How does an antibody grip a surface made largely of charged and polar groups? This site on a DUF3783 domain-containing protein from Terrisporobacter sp. mixes lysines, arginines and exposed loop backbone with a few acidic and hydrophobic side chains. Any polar group that gives up its water on binding needs a new partner.

Target sequence: MSFEKLNQSSISNINDRSCMIIVNFNKKECSMIKNIGRLVGIKDFIFVDSKSGKTIIKDILNDSISDDNEEVWTNKALIFNNITQLKINGFLDSLKKMKMARPLSAVVTDTTIDWTLNKLVYNLIQERQALKSGQTLNH

Starting antibody Fv: VH: EVQLVESGGGLVQPGGSLRLSCAASGFTFDDYDMTWVRQAPGKGLEWVSYITSDGLKTYYADSVKGRFTISRDNSKNTLYLQMNSLRAEDTAVYYCARGSWIDDLLLLDVWGQGTLVTVSS VL: DIQMTQSPSSLSASVGDRVTITCQASQDILGQLNWYQQKPGKAPKLLIYDADDLYTGVPSRFSGSGSGTDFTFTISSLQPEDIATYYCQQFLRYPLTFGQGTKVEIK

The two are predicted to dock like this:
Amino acid sequence: MSFEKLNQSSISNINDRSCMIIVNFNKKECSMIKNIGRLVGIKDFIFVDSKSGKTIIKDILNDSISDDNEEVWTNKALIFNNITQLKINGFLDSLKKMKMARPLSAVVTDTTIDWTLNKLVYNLIQERQALKSGQTLNH
Amino acid sequence: EVQLVESGGGLVQPGGSLRLSCAASGFTFDDYDMTWVRQAPGKGLEWVSYITSDGLKTYYADSVKGRFTISRDNSKNTLYLQMNSLRAEDTAVYYCARGSWIDDLLLLDVWGQGTLVTVSS
Amino acid sequence: DIQMTQSPSSLSASVGDRVTITCQASQDILGQLNWYQQKPGKAPKLLIYDADDLYTGVPSRFSGSGSGTDFTFTISSLQPEDIATYYCQQFLRYPLTFGQGTKVEIK
């Protein structure tokens, strides 16, 4: 697949951590996410909220997280790093079966790894809006 | 069926305190976030406070921060608003509302009938 | 904080008229806007979420549109039961903020 070829050409040292970043979920939801993850073979989770919005994704993946963001946005998100598409699909399908609201979701890439959490979440919201309206987003 | 019923409103003097309650029925209370919204007589809606379903995260409007405390008791299906250091501008009908999520979208989809708080000498 | 400004403050229209209310955010809210109806003496009721999605059980004469900072709420054919005050509300950030409201009356 063309996507797999692109990923291979853009692999970095940080992509070797197989984990999820879990954004703005409450404690009960986080427990359910961990349980679903174990069922599909995802075992490493990083829990953050909008207070970490100024932290760059790369630094989140290195457990170097600040909480100095003044913007308190409401959106829930799941961010996958170095997780196979099969596991991602299995995870999201299991969320739906558990009747949890489906959050924004993303995969960490060479482009997004250098973004702040704020920028990543706002970009995901814009992409959802563009898909709803049929527009093509400009990055 | 799905209901929110506020209580605890009344007349109170400036500087006084009052505790509002919101009794929930007809749904699984601890699956939902909750909020307080108020409406001064003849005025529009003003968001007051928000609490997550587990009770661990709370958010406040600047106008009430430090004076009001939102809390919930999931074993009693009840939302609370403790209002201290009340001012005349806190006079309003207070609504509780349920915070529902459709995907990543936050909706205030169920509202109570409101309870009147009057802060007057 | 994100400020929400509605226009007009009030309007009167005849049954069957098309009614349009606008809502302007002080900054881009990425389409994250809800519309509520409040009939006289009643609690608010959710009509539209995410700018243009009808909430369950809401009549199709109600609609929403817009993006960025500019949003529109429309009643395609005004009915007597639509006498109410209508509010927009953003949910992108806390504090959650409402517009000041638009009162709709029948002539």

Nothing here is measured: both structures and outcomes are computed predictions. Numbering is sequential along each chain, and antibody residues are marked heavy or light. Each variant is made from the best design so far, called the parent.

## Variant 1

Problem: What is the verdict on heavy D54Y?

Solution: Strongly unfavourable, with much weaker predicted binding. The aspartate rests against target N26 and hydrogen-bonds to the backbone of target K27. Tyrosine cannot be placed reliably; its ring is probably too large to preserve that close approach.

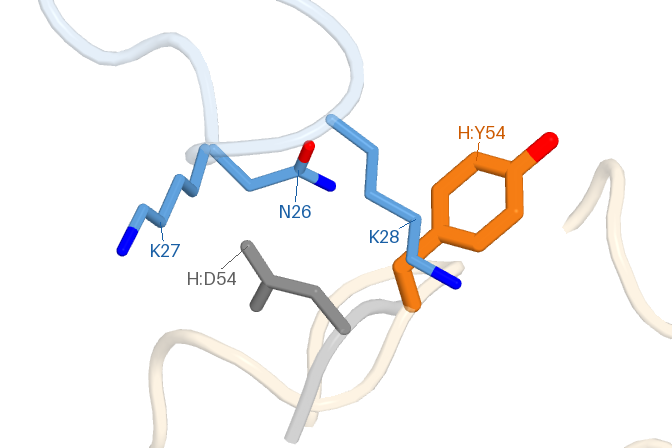
Heavy D54Y beside target N26, K27 and K28, with the old side chain gray, the new one orange and target residues blue. Only one of the repeated predictions is pictured each time, with dashes for its possible hydrogen bonds; the discussion ignores those that don't recur across predictions.

## Variant 2

Problem: Does heavy Y59W make the association less stable?

Solution: Yes, the modelled association is less stable. Both rings lie against target V72, so the contacts do not explain the loss.

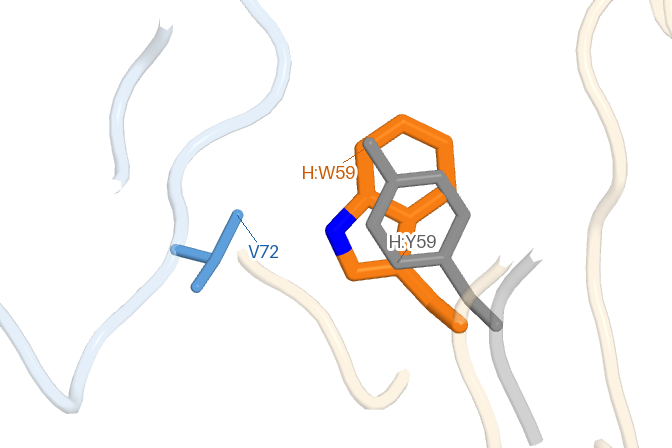
Heavy Y59W beside target V72.

## Variant 3

Problem: Should heavy Y59G/light L30G be considered a downgrade from the parent?

Solution: Yes, a large predicted downgrade. In the parent, heavy Y59 covers target V72, and light L30 nestles against target Y122, I125 and Q126. The variant's pose is uncertain. Glycine presumably forfeits both patches of packing, though their separate costs are unknown.

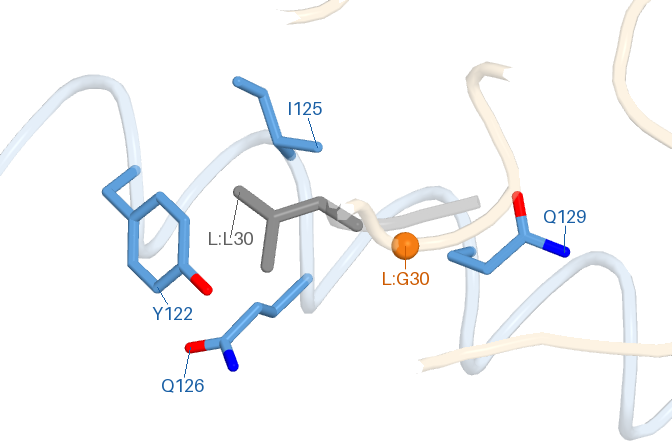
Light L30G beside target Y122, I125, Q126 and Q129.

## Variant 4

Problem: How does the heavy D103V variant bind compared with the parent?

Solution: It is predicted to bind more weakly. The aspartate lies against target R102 and hydrogen-bonds to its backbone. Valine's placement is unresolved, but its side chain cannot accept a hydrogen bond, which may account for the loss.

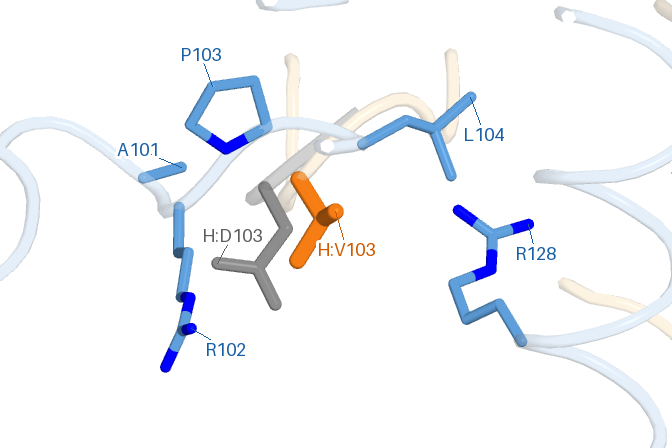
Heavy D103V beside target A101, R102, P103 and R128.

## Variant 5

Problem: What is the verdict on heavy L106M/light G31E?

Solution: Unfavourable, with weaker computed binding. Heavy L106 only grazes target T74, as light G31 does target Q129. Neither new side chain has a dependable position, and such marginal contacts do not explain the result.

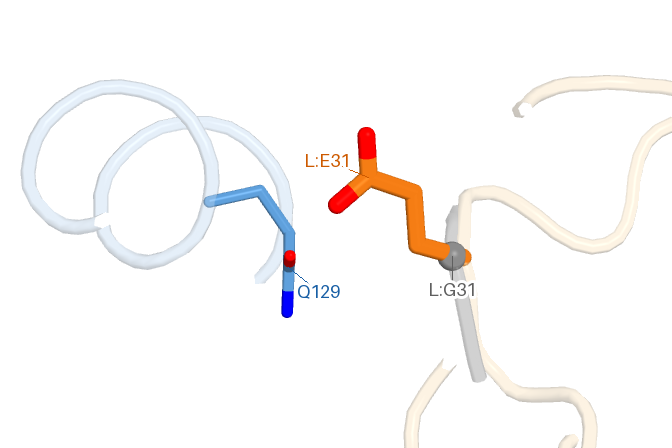
Light G31E beside target Q129.

## Variant 6

Problem: Does light G31N destabilize the association?

Solution: Yes, predicted stability falls. Glycine merely brushes target Q129, and the asparagine's contacts are uncertain. Both variants that replace this glycine fare worse, so the loop may need its small size or backbone freedom.

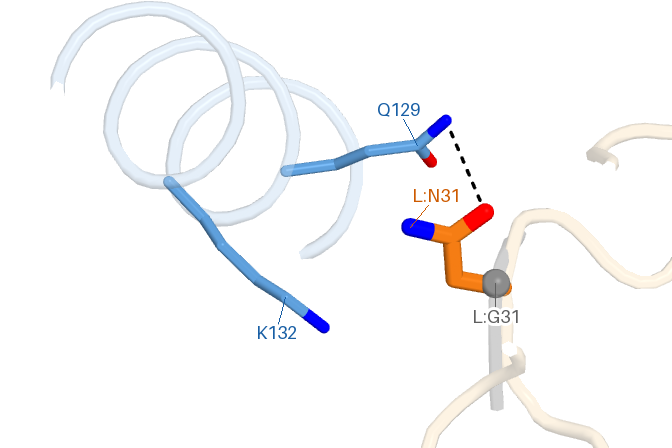
Light G31N beside target Q129 and K132.

## Variant 7

Problem: Is light Q32N a downgrade from the parent?

Solution: Yes, a severe one in the prediction. Glutamine hydrogen-bonds to target N75 and R128 while leaning on target I125. Asparagine yields no trustworthy pose. It keeps the amide but is one methylene shorter, suggesting that reach matters here.

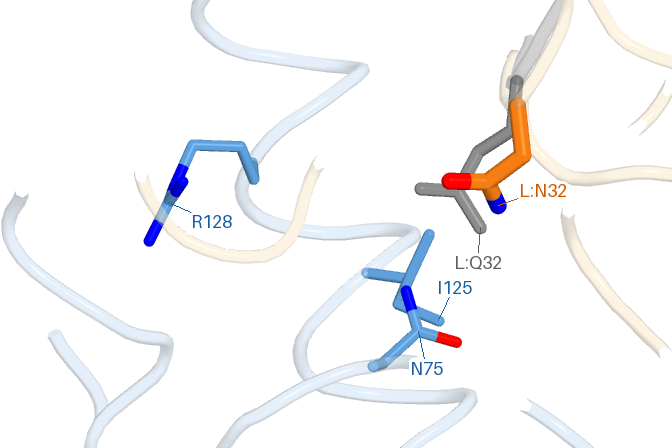
Light Q32N beside target N75, I125 and R128.

## Variant 8

Problem: How does binding by the heavy D54E variant compare with the parent's?

Solution: It is expected to be weaker. Aspartate's fit against target N26 and the K27 backbone gives way to an uncertain arrangement. Glutamate retains the charge, so, taken with the tyrosine result, this points to a need for a short side chain.

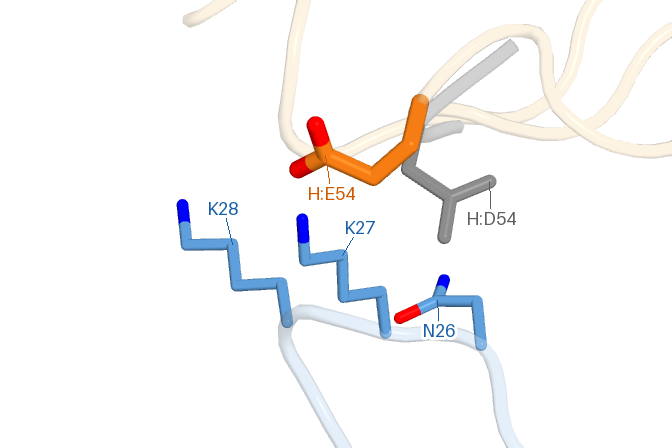
Heavy D54E beside target N26, K27 and K28.

## Variant 9

Problem: What is the verdict on heavy S53L?

Solution: Very unfavourable, with far weaker modelled binding. Serine hydrogen-bonds to target N26, whereas leucine has no well-defined placement. It probably puts nonpolar bulk where the target's amide needs a partner.

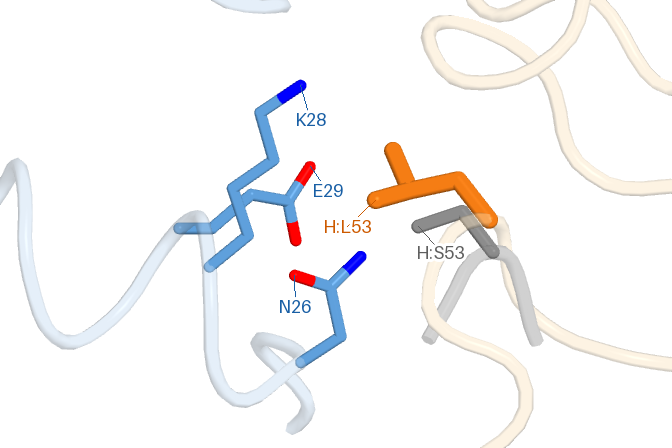
Heavy S53L beside target N26, K28 and E29.

## Variant 10

Problem: Does heavy Y59M/light L30N make the complex less stable?

Solution: Yes, it is predicted to be much less stable. The parent's packing against target V72 (heavy Y59) and target Y122, I125 and Q126 (light L30) has no reliable counterpart. Flexible methionine may be a poor substitute for a ring, and polar asparagine for leucine; either or both could be responsible.

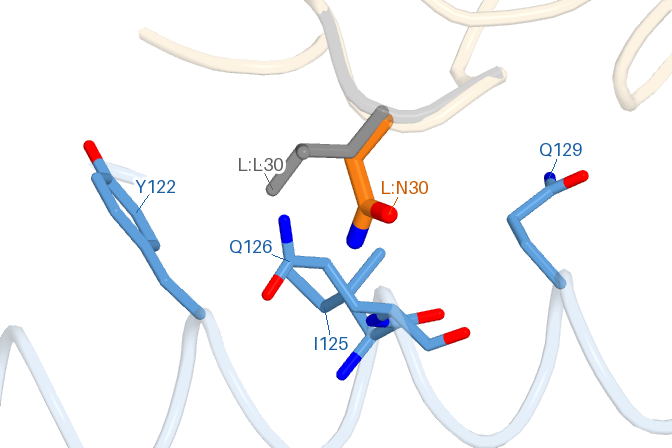
Light L30N, laid onto the parent's pose, beside target Y122, I125 and Q126.

## Variant 11

Problem: Should heavy D104I/light D50I count as a downgrade?

Solution: Yes, a major computed downgrade. Both aspartates form salt bridges with target R128. Heavy D104 also engages target N75, R102 and L104, while light D50 bonds to target Q129 and K132. Neither isoleucine is placed with confidence. Removing two acids from this basic patch is a plausible cause, but their effects cannot be separated.

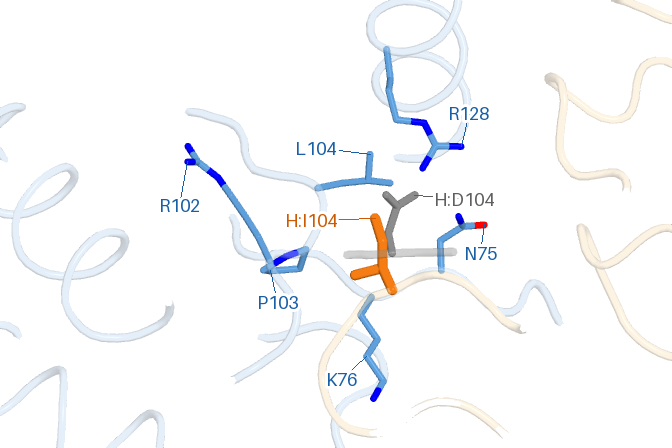
Heavy D104I, laid onto the parent's pose, beside target N75, R102, L104 and R128.

## Variant 12

Problem: How does the heavy S53R variant bind relative to the parent?

Solution: Far more weakly, by prediction. Serine's hydrogen bond to target N26 is exchanged for an unsettled pose. Arginine can form hydrogen bonds yet fares badly, as leucine does, so size is the likelier shared problem.

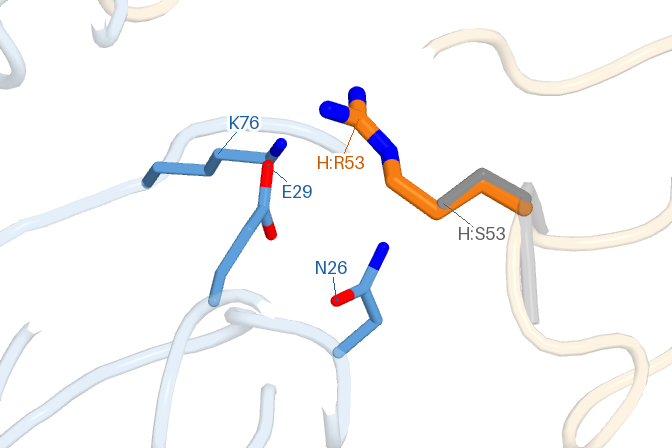
Heavy S53R, laid onto the parent's pose, beside target N26, E29 and K76.

## Variant 13

Problem: What is the verdict on heavy W101Y?

Solution: Strongly favourable: predicted binding improves greatly. Tryptophan lies against target T74 and K76; tyrosine keeps the K76 contact and hydrogen-bonds to the T74 backbone. Heavy D54 also gains packing against target K27, and heavy L106 against target T74. The smaller, hydroxyl-tipped ring seems to satisfy exposed backbone while allowing a closer fit. This variant replaces the starting design as the parent.

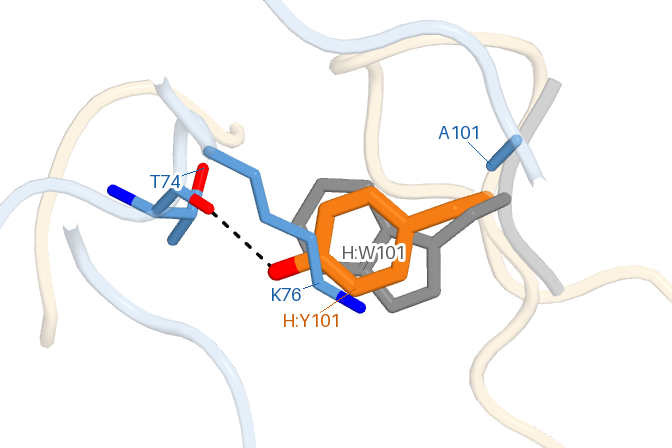
Heavy W101Y beside target T74, K76 and A101.

## Variant 14

Problem: Does heavy Y101G/light D50Y make the association less stable?

Solution: Yes, computed stability drops. Heavy G101 loses the bond to target T74 and scarcely reaches target K76. Light Y50 keeps a backbone hydrogen bond to target K132, but loses the salt bridge there and the bond to target Q129. Heavy D103 and L105 also stop packing against target R102 and R128, respectively. Either replacement could contribute.

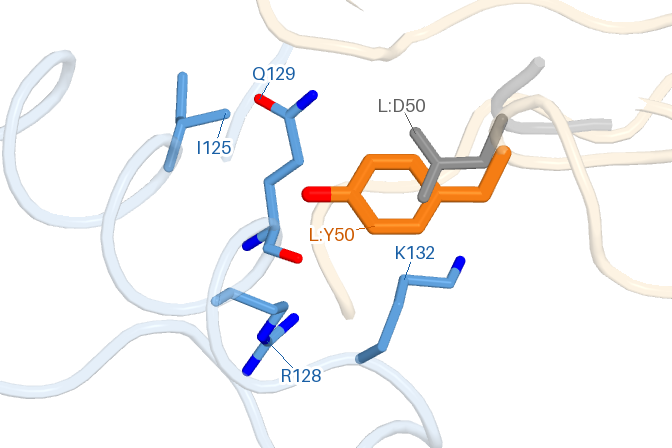
Light D50Y beside target I125, R128, Q129 and K132.

## Variant 15

Problem: Is heavy S53T/K57R a step down from the parent?

Solution: No, the prediction is essentially a lateral move. Threonine keeps serine's hydrogen bond to target N26 and adds packing, consistent with a small hydroxyl-bearing residue suiting this spot. Arginine still touches target D49 but trades lysine's salt bridge for hydrogen bonds and packing with target N24. Gains and losses may cancel, and the parent is retained.

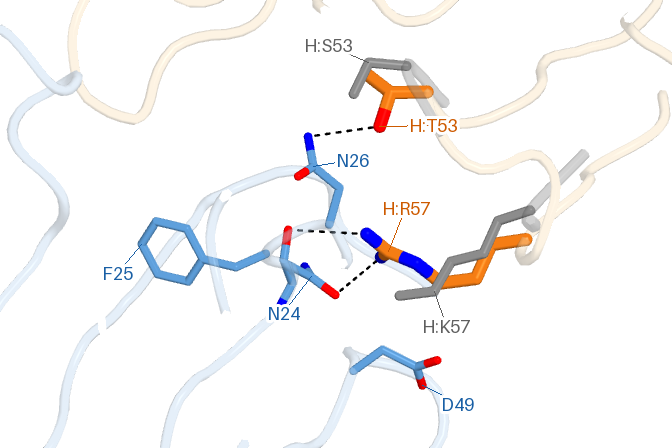
Heavy S53T/K57R beside target N24, F25, N26 and D49.

## Variant 16

Problem: How does the heavy D104L variant bind compared with the parent?

Solution: Its predicted binding is about the same, but in a different pose. Aspartate bonds to target N75, R128 and the R102 backbone and touches target L104. Leucine instead meets a largely hydrophobic set: target F80, L92, S105, A106 and V107. The tie therefore does not show that leucine suits the original polar site. The parent stays.

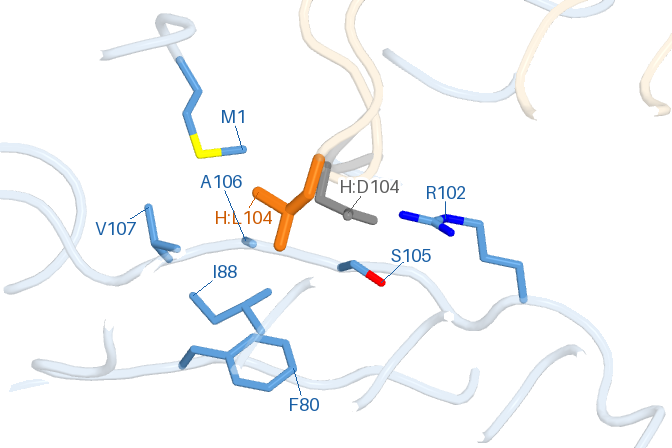
Heavy D104L, with the parent laid onto the new pose, beside target F80, S105, A106 and V107.

## Variant 17

Problem: What is the verdict on heavy D30E/light R93K?

Solution: Favourable: modelled binding improves. Heavy D30 forms a salt bridge with target K28, which heavy E30 only skims. Light K93 keeps the salt bridge to target E71, but gives up arginine's packing against target E71, V72 and W73 and its hydrogen bond to target Y122.

Elsewhere, heavy Y50 now meets target T74, light L92 meets target Y122, and heavy D104 pairs backbones with target K76. The backbones of light F91 and L92 lose their bonds to target T74, and heavy D54 its packing against target K27. This mixed exchange does not clearly explain the gain, and neither replacement can be credited alone. Both are kept.

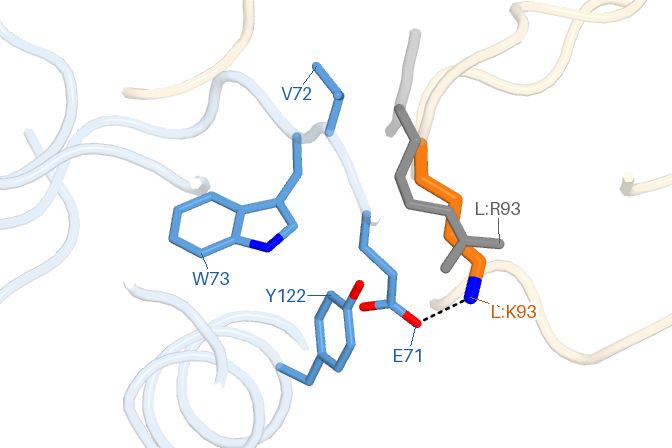
Light R93K beside target E71, V72, W73 and Y122.

## The design and its lessons

The best design carries heavy D30E/W101Y and light R93K, and is predicted to bind far better than the start.

Its sequence: VH: EVQLVESGGGLVQPGGSLRLSCAASGFTFEDYDMTWVRQAPGKGLEWVSYITSDGLKTYYADSVKGRFTISRDNSKNTLYLQMNSLRAEDTAVYYCARGSYIDDLLLLDVWGQGTLVTVSS VL: DIQMTQSPSSLSASVGDRVTITCQASQDILGQLNWYQQKPGKAPKLLIYDADDLYTGVPSRFSGSGSGTDFTFTISSLQPEDIATYYCQQFLKYPLTFGQGTKVEIK

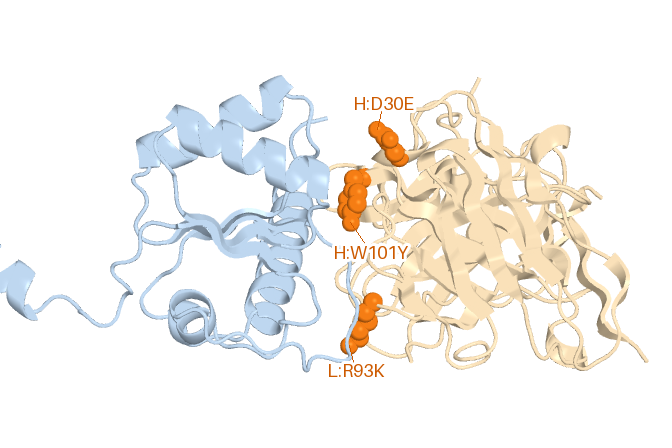
The final complex, with the target pale blue, the antibody pale orange and the side chains that differ from the start as orange spheres.

The predictions favour short polar groups matched to the target's backbone and amides, with acids facing its basic patches. The clearest gain is tyrosine at heavy 101, serving target T74 and K76. Around target N26 and K27, they prefer a small hydroxyl-bearing residue at heavy 53 and aspartate at heavy 54. In the final pose, heavy D31, D103 and D104 pair with target K28, R102 and R128, respectively, and light D50, D52 and D53 surround target K132. Lysines at heavy 57 and light 93 answer target D49 and E71.

For packing, they favour heavy Y59 against target V72, light L30 along the helix bearing target Y122 and I125, and the full reach of light Q32. They discourage bulk at heavy 53, heavy 54 and light 31, valine at heavy 103, and stripping away packing side chains or paired acids. Even a replacement that keeps the chemical group can cost predicted affinity when it changes the length.